# Fitting a nanobody to a Chlorobium DUF306 protein

The target is a DUF306 domain-containing protein from Chlorobium: MSKMVHDMNIHGWLDYRRFAVLLLSMLLLASGCSQQLSKPEQRKPLINTTWRAVEINGSRVMFLPGQKLDVSLVLYASGYIRGYTGCNSFMGSYSRTADLLRLTPADRTEMACSPVIMAREREFIKALRQVARYEISGAVLKLFSKDGSKVLELIAVRAS

The starting binder is a nanobody: QVQLQESGGGLVQPGGSLRLSCAASGRISSTDPMSWFRQAPGKEREFVAVAFGRGRGTFYADSVQGRFTVSRDDAKNTVYLQMNSLKPEDTAVYYCAILPWENDPGFKDYWGQGTQVTVSA

Here is the predicted structure of the unmutated complex.
Amino acid sequence: MSKMVHDMNIHGWLDYRRFAVLLLSMLLLASGCSQQLSKPEQRKPLINTTWRAVEINGSRVMFLPGQKLDVSLVLYASGYIRGYTGCNSFMGSYSRTADLLRLTPADRTEMACSPVIMAREREFIKALRQVARYEISGAVLKLFSKDGSKVLELIAVRAS
Amino acid sequence: QVQLQESGGGLVQPGGSLRLSCAASGRISSTDPMSWFRQAPGKEREFVAVAFGRGRGTFYADSVQGRFTVSRDDAKNTVYLQMNSLKPEDTAVYYCAILPWENDPGFKDYWGQGTQVTVSA
Repeated sequence: MSKMVHDMNIHGWLDYRRFAVLLLSMLLLASGCSQQLSKPEQRKPLINTTWRAVEINGSRVMFLPGQKLDVSLVLYASGYIRGYTGCNSFMGSYSRTADLLRLTPADRTEMACSPVIMAREREFIKALRQVARYEISGAVLKLFSKDGSKVLELIAVRAS
Repeated sequence: QVQLQESGGGLVQPGGSLRLSCAASGRISSTDPMSWFRQAPGKEREFVAVAFGRGRGTFYADSVQGRFTVSRDDAKNTVYLQMNSLKPEDTAVYYCAILPWENDPGFKDYWGQGTQVTVSA
């Protein structure tokens, strides 16, 4: 408190070299700031996360009239997958080695939905079968085909 | 509530066969998928096979494709796993499971207690 008058001083000068005081301030702020900003968005695990599809082959996934649940995918530690196409629930399996990923949707329920929802179901299932690699950044999962094209983008659904 | 009870495990030589059974009791639909999983010592539980029900077909993990056959008898609420050409790598506790379609009301997974399969000379 008593040093406020000196803070107005400038310096084009060596006084910057008194950055020991600034360093001390930065250390204290870094400790506090690391607590407030210290949690960069945590990279969500691939496994046991509910992933909501937001993009299929560059096209944004909108929640459509008549749709009951988000378009989704979950990969379980057991190698099993479940999800929802916007119309039908599906099950299948996957295999993973490092960033290589192969998804095998097996079967799905047989509900009939509007033509636009059924078309998106087909594109989603087709995109799942083309996946060869994945990347996760924070809560975003990107899925790529063998040629490097992004075929799907998904986001983690918050558990509560 | 659903209860699952596996049977038919045992000791078998490499190349041999076993047939596992899983009887389900309680409220079950013929459209509920019935699955087999296994867990070897020190490893994660892994998917083996699923019978989707009511004539919809079956699906297998790559490691067992062509050697294992899953089937069901809906009248008895029973799922079977015929295991042929068994390898030492198939040694595990085998679990039956009912994993309902995700859009079902009251979505809940049911698991059996497991039956040991040991493949060794």

Residues are numbered sequentially along each chain, not by an antibody scheme. Every structure and binding outcome here is a computed prediction, not a measurement.

The site lies mostly on the target's strands. It offers Y80 and M91 for packing, S89 for hydrogen bonds, and charged residues including K68, R82, R102, D107 and E110. The nanobody meets it with its three binding loops, CDR1 to CDR3, and part of its framework. Each round mutates the best design so far.

## Round 1: L99I and E102P

With L99I and E102P, does the binder become less sticky? Yes, it is predicted to be far less sticky, so the starting design stays.

In CDR3, L99 rests against target Y80, while E102 only grazes the area around target R82 and S89. The variant has no reliable bound structure. Isoleucine branches closer to the backbone and proline restricts the loop, so either could disturb the fit.

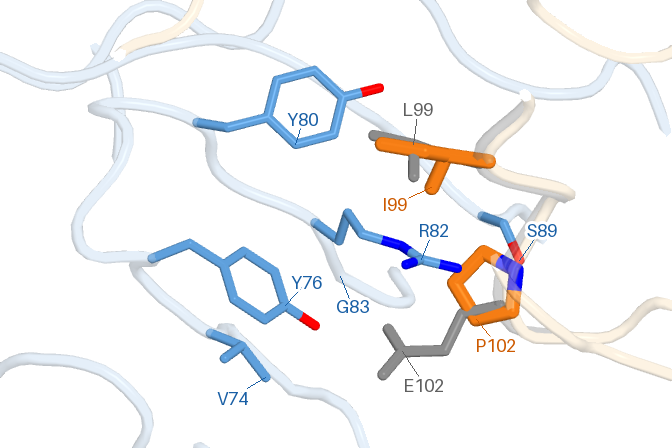
L99I and E102P near target Y76, Y80, R82 and S89, with old side chains gray, new ones orange and target residues blue. Dashes in these pictures mark polar contacts in a single prediction; a bond that most other predictions lack is treated as absent in the text.

## Round 2: E102P and N103D

Should we worry that E102P and N103D might wreck binding? No, they are predicted to enhance it, and both carry forward.

Binder P102 now sits against target R82 and S89, which the glutamate hardly reached. Binder D103 keeps the asparagine's hydrogen bonds to target S89, adds packing with target Y84 and puts its new negative charge into a salt bridge with target K68. Either mutation could supply the gain. Since proline is accepted here, L99I becomes the likelier problem in round 1.

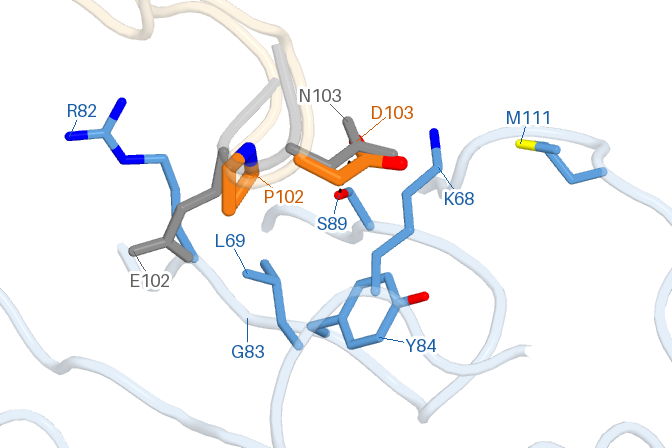
E102P and N103D with target K68, R82, Y84 and S89.

## Round 3: P100A

How does P100A stack up against the best design so far? It comes out ahead on predicted binding and is kept.

This CDR3 position hydrogen-bonds to target R82 through its backbone both before and after, while neighboring binder W101 loses its packing with target D107. These contacts do not explain the gain. Perhaps removing the proline ring lets the loop settle more comfortably.

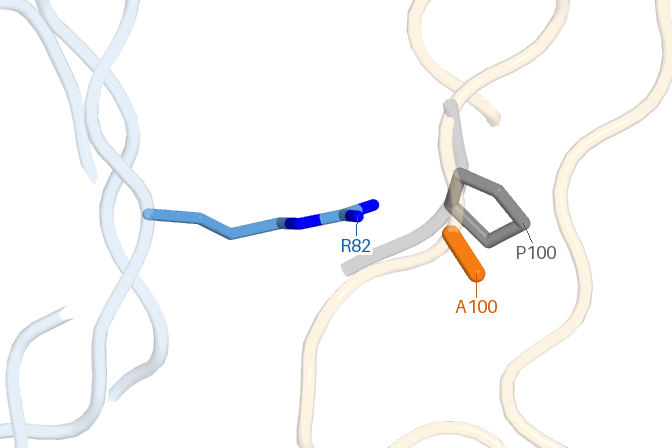
P100A beside target R82.

## Round 4: I28T and G57P

Do I28T and G57P leave binding unchanged? Yes, predicted binding is about the same, and neither is kept.

CDR1 position 28 makes no lasting target contact with either side chain. In CDR2, G57 brushes target D107, whereas P57 has no steady partner. Binder R56 gains a salt bridge to target E110, without an evident overall benefit.

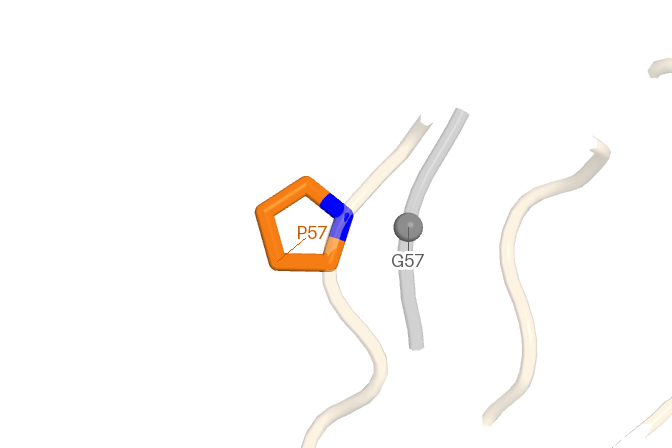
G57P, with no target residue close enough to draw.

## Round 5: F52Y and L99M

Is binding gained or reduced with F52Y and L99M? It is greatly reduced in the prediction, and both are dropped.

F52 in CDR2 lies against target M91, A106 and D107, and binder L99 now touches target Y80 and M91. The variant cannot be placed with confidence. Tyrosine's extra hydroxyl may lack room, or the longer, more flexible methionine may fit poorly.

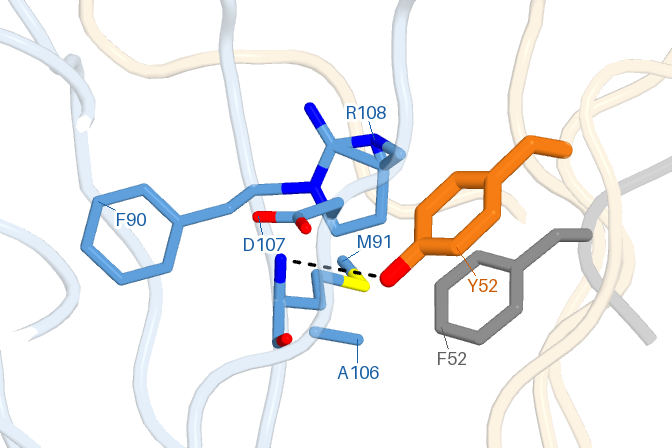
F52Y among target F90, M91, A106 and D107.

## Round 6: A100D, W101L and F107L

If the best design so far acquires A100D, W101L and F107L, which way does binding move? Sharply downward, the prediction says, so none is kept.

All three lie in CDR3. Binder W101 spreads across target S89, F90, M91, R108 and T109, while binder A100 and F107 engage target R82. No dependable complex emerges afterward. Leucines probably cannot cover what the aromatic rings do, although the new aspartate may also contribute.

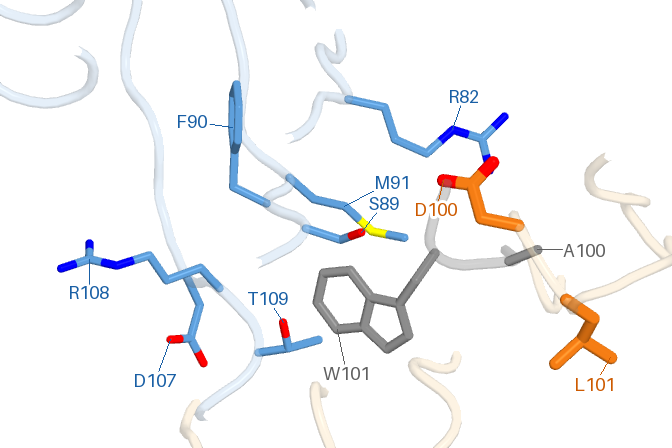
W101L and A100D laid onto the earlier design's pose, near target R82, S89, M91 and R108.

## Round 7: F52Y, L99Y and F107Y

Do F52Y, L99Y and F107Y make the binder less sticky? Yes, it is expected to be much less sticky, and the variant is set aside.

The original side chains provide nonpolar packing around target M91, Y80 and R82. Where the tyrosines would sit is uncertain. Each brings a hydroxyl that is costly to bury without a partner, and L99Y adds considerable bulk, but their effects cannot be separated.

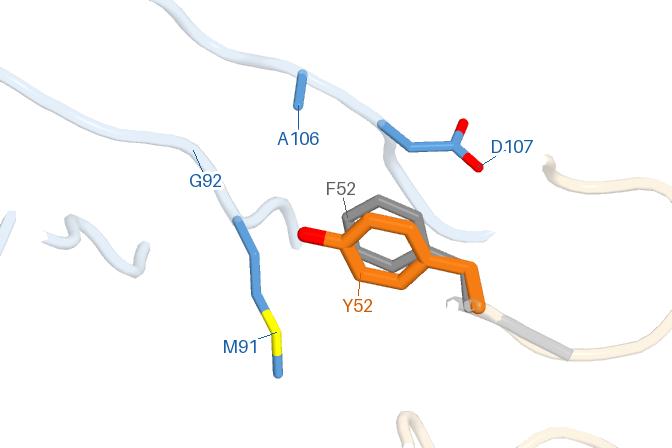
F52Y laid onto the earlier design's pose, with target M91, G92, A106 and D107.

## Round 8: P33G and A100P

Is there reason to fear for binding with P33G and A100P? Yes, it is predicted to worsen severely, and neither carries forward.

P33 in CDR1 leans on target M91, and binder A100 bonds to target R82. The variant finds no convincing placement. Because A100P simply restores the round 2 design, which does form a modeled complex, suspicion falls on P33G. Glycine probably sacrifices both packing and loop rigidity.

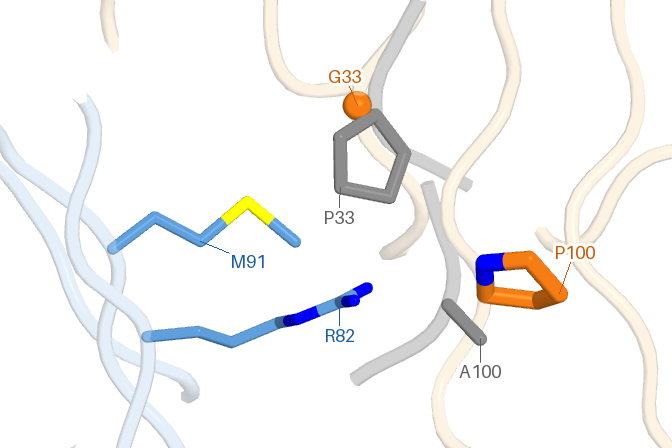
P33G and A100P laid onto the earlier design's pose, with target R82 and M91.

## Round 9: P33M, R56G and A100W

How does a variant with P33M, R56G and A100W compare with the best design so far? Its predicted binding falls far behind, and it is discarded.

Beforehand, binder P33 touches target M91, binder A100 bonds to target R82, and R56 in CDR2 only skims target D107 through E110. The new contacts cannot be read reliably. The larger side chains may crowd the interface, while R56G removes a positive charge near an acidic patch.

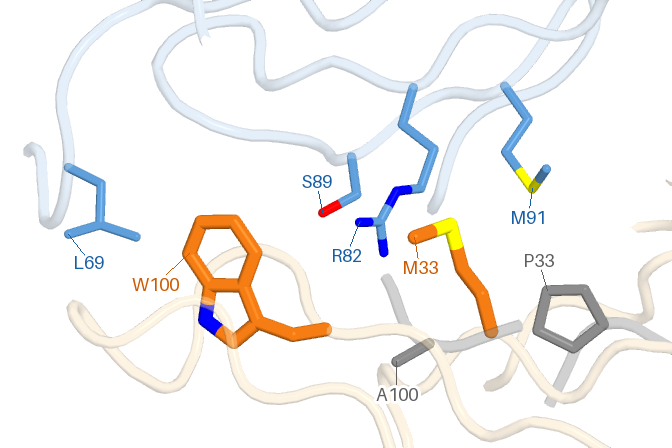
A100W and P33M with target L69, R82, S89 and M91.

## Round 10: F52N and W101F

Does binding stay the same with F52N and W101F? No, predicted binding drops steeply, so both are left behind.

Binder F52 and W101 both press on target M91 and the surface around it, and the variant has no well-defined bound position. Asparagine is smaller and more polar than phenylalanine, which in turn covers less than tryptophan, so lost packing is a plausible cause.

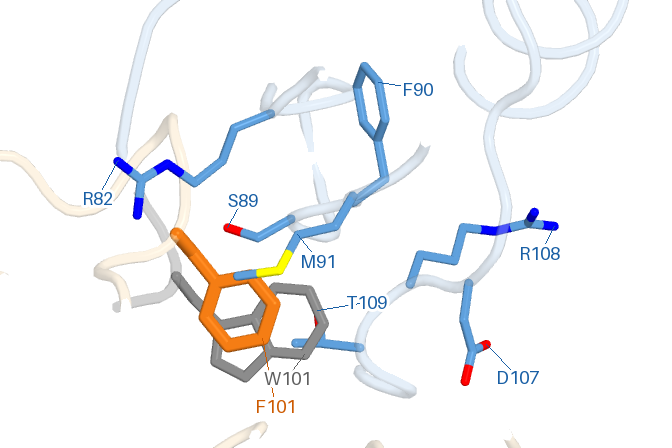
W101F laid onto the earlier design's pose, near target S89, F90, M91, R108 and T109.

## Round 11: F52L and F107W

Do F52L and F107W raise binding or lower it? They are predicted to lower it greatly, and neither is adopted.

Binder F52 loses the flat ring it holds against target M91, A106 and D107, while the ring of binder F107, beside target R82, grows. No trustworthy structure results. Both replacements are hydrophobic, which suggests that shape also matters at one or both positions.

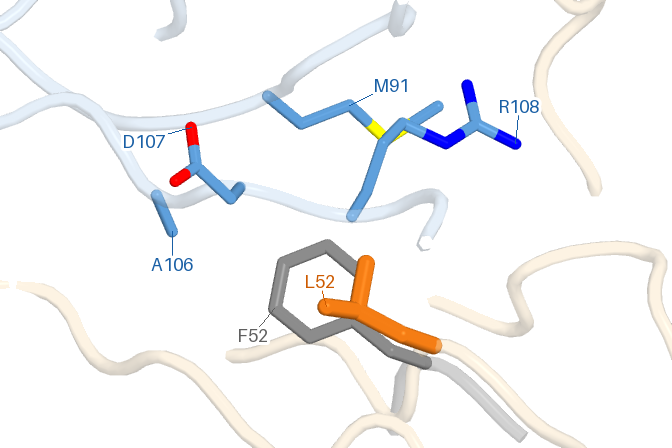
F52L with target M91, A106, D107 and R108.

## Round 12: D32N, G57P and G106D

Suppose the best design so far takes on D32N, G57P and G106D: where does binding go? Upward, by prediction, and all three carry forward.

Binder P57 now packs against target D107, which glycine only brushes, and binder R56 gains packing and a salt bridge with target E110. Binder positions 32 in CDR1 and 106 in CDR3 have no steady target contact before or after.

Proline may brace CDR2, but G57P brings no gain alongside I28T in round 4. The other two mutations may therefore help indirectly.

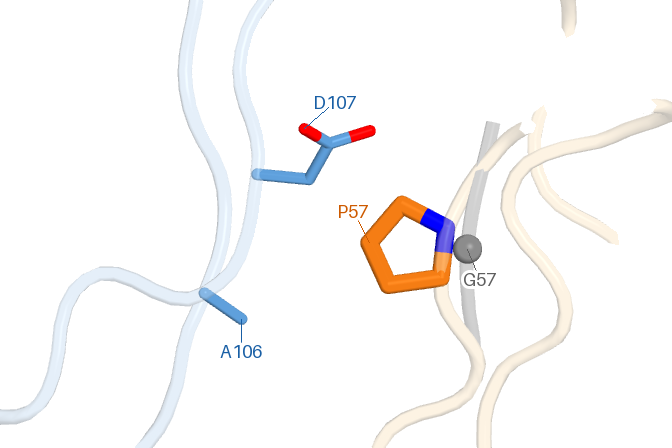
G57P beside target A106 and D107.

## Round 13: F52D and D103V

With F52D and D103V, does the binder lose stickiness? Yes, a large loss is predicted, and the pair is rejected.

F52D replaces the ring against target M91 with a negative charge that target D107 could repel. D103V removes the carboxylate that pairs with target K68 and bonds to target S89. Either could do harm, and the modeled complex is too uncertain to tell which does.

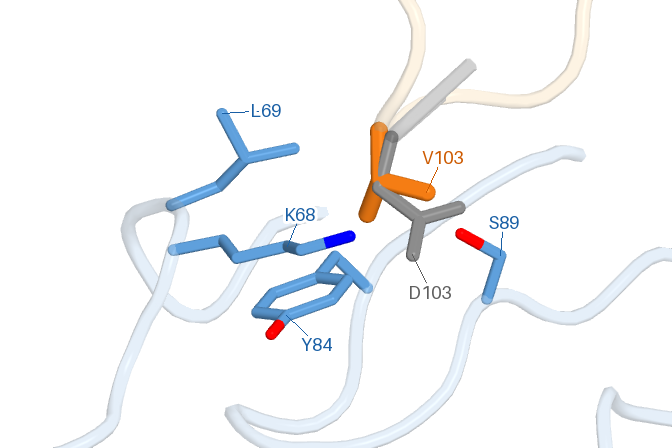
D103V laid onto the earlier design's pose, with target K68, L69, Y84 and S89.

## Round 14: D103P

Should we be concerned that D103P might spoil binding? Yes, binding is predicted to become far worse, so aspartate stays.

This mutation alone leaves the binder without a reliable placement. Proline has no charge to offer target K68, and neither a polar side chain nor a backbone NH to offer target S89. Losing those interactions probably matters, and a second proline directly after binder P102 may also distort CDR3.

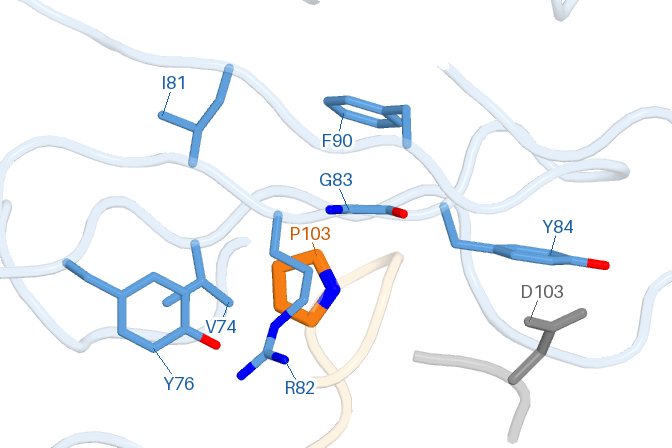
D103P laid onto the earlier design's pose, near target Y76, R82, G83 and Y84.

## Round 15: P57A and D109G

Where does a variant with P57A and D109G stand against the best design so far? It trails far behind in predicted binding and is not kept.

Binder P57 rests on target D107, and D109 in CDR3 forms a salt bridge with target R82. The variant's contacts are unresolved. Since earlier designs manage with glycine at binder position 57, losing the salt bridge is the likelier cause, though it is not tested alone.

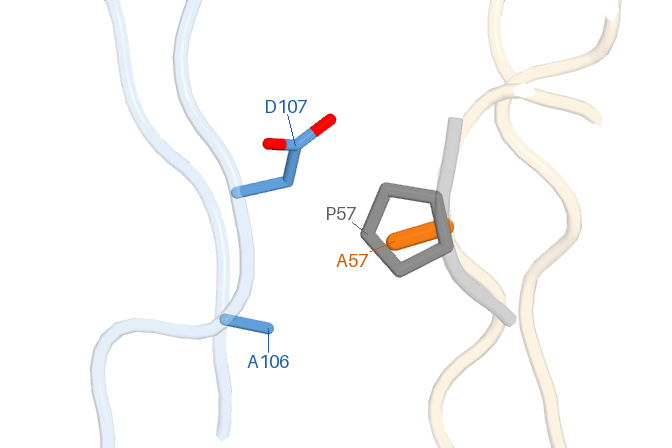
P57A laid onto the earlier design's pose, beside target A106 and D107.

## Round 16: L99V and A100Y

Is binding unaffected by L99V and A100Y? No, computed binding falls a long way, and both are dropped.

Binder L99 reaches target Y80 and M91, while binder A100 holds target R82 through its backbone. With no credible structure for the variant, we can only infer that valine may be too short or tyrosine too bulky.

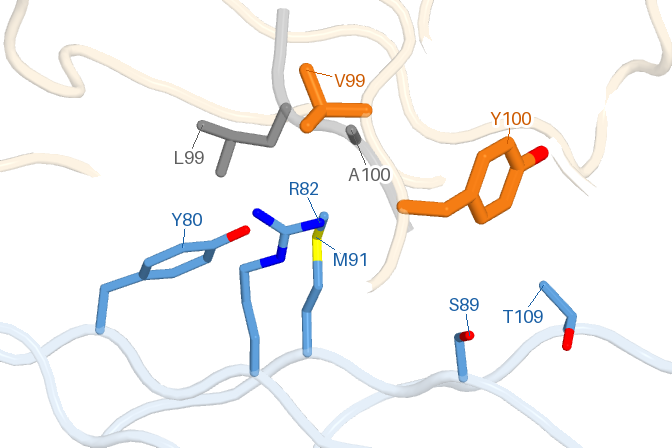
L99V and A100Y with target Y80, R82, S89 and M91.

## Round 17: F52Y, R56N and F107L

Is binding gained or lost with F52Y, R56N and F107L? The prediction is a heavy loss, and none carries forward.

Binder R56 forms salt bridges with target D107 and E110 and bonds to the backbone of target R108. Short, neutral asparagine is unlikely to replace it. The other mutations alter the rings against target M91 and R82, and the variant has no settled placement, so the cause may be shared.

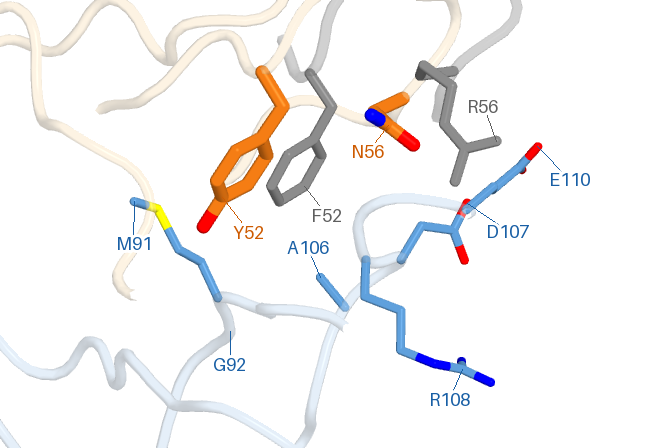
F52Y and R56N with target M91, D107, R108 and E110.

## What this target wants from a binder

The best design overall comes from round 12: QVQLQESGGGLVQPGGSLRLSCAASGRISSTNPMSWFRQAPGKEREFVAVAFGRGRPTFYADSVQGRFTVSRDDAKNTVYLQMNSLKPEDTAVYYCAILAWPDDPDFKDYWGQGTQVTVSA

It carries D32N, G57P, P100A, E102P, N103D and G106D. Its interface is confidently modeled, and it is predicted to bind far better than the starting design.

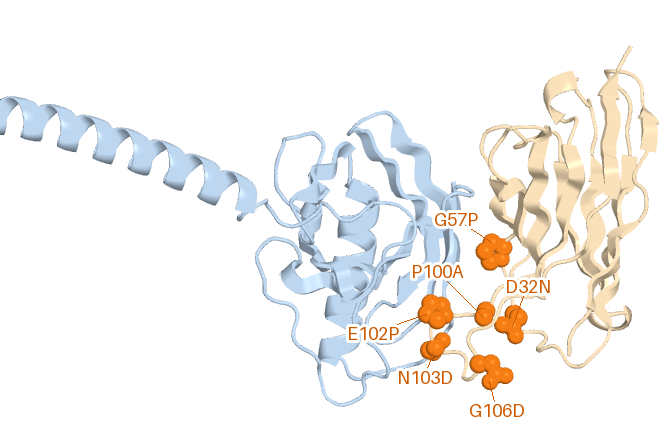
The whole final complex, with the target pale blue, the binder pale orange and side chains that differ from the start as orange spheres.

The predictions favor keeping binder P33, F52, L99 and W101 as a nonpolar cluster around target M91. In CDR3, they favor a small alanine at 100 and the pairing of proline at 102 with aspartate at 103, which reaches target K68 and S89. Target R82 is met by the binder's aromatic F107 and acidic D109.

In CDR2, the favored design offers positive R56 to target D107 and E110, with P57 alongside and the ring of F59 over target G92 and S93. Framework F37 and F47 cover target Y80, and framework D62 pairs with target R102. No round tests F59 or these framework residues.

The predictions argue against proline at binder position 103 and glycine at 33. They also disfavor variants that reshape binder F52, L99, W101 or F107, put bulk at 100, or remove the charge of R56 or D109. Those warnings come from combined mutations, so they are less certain for any single position.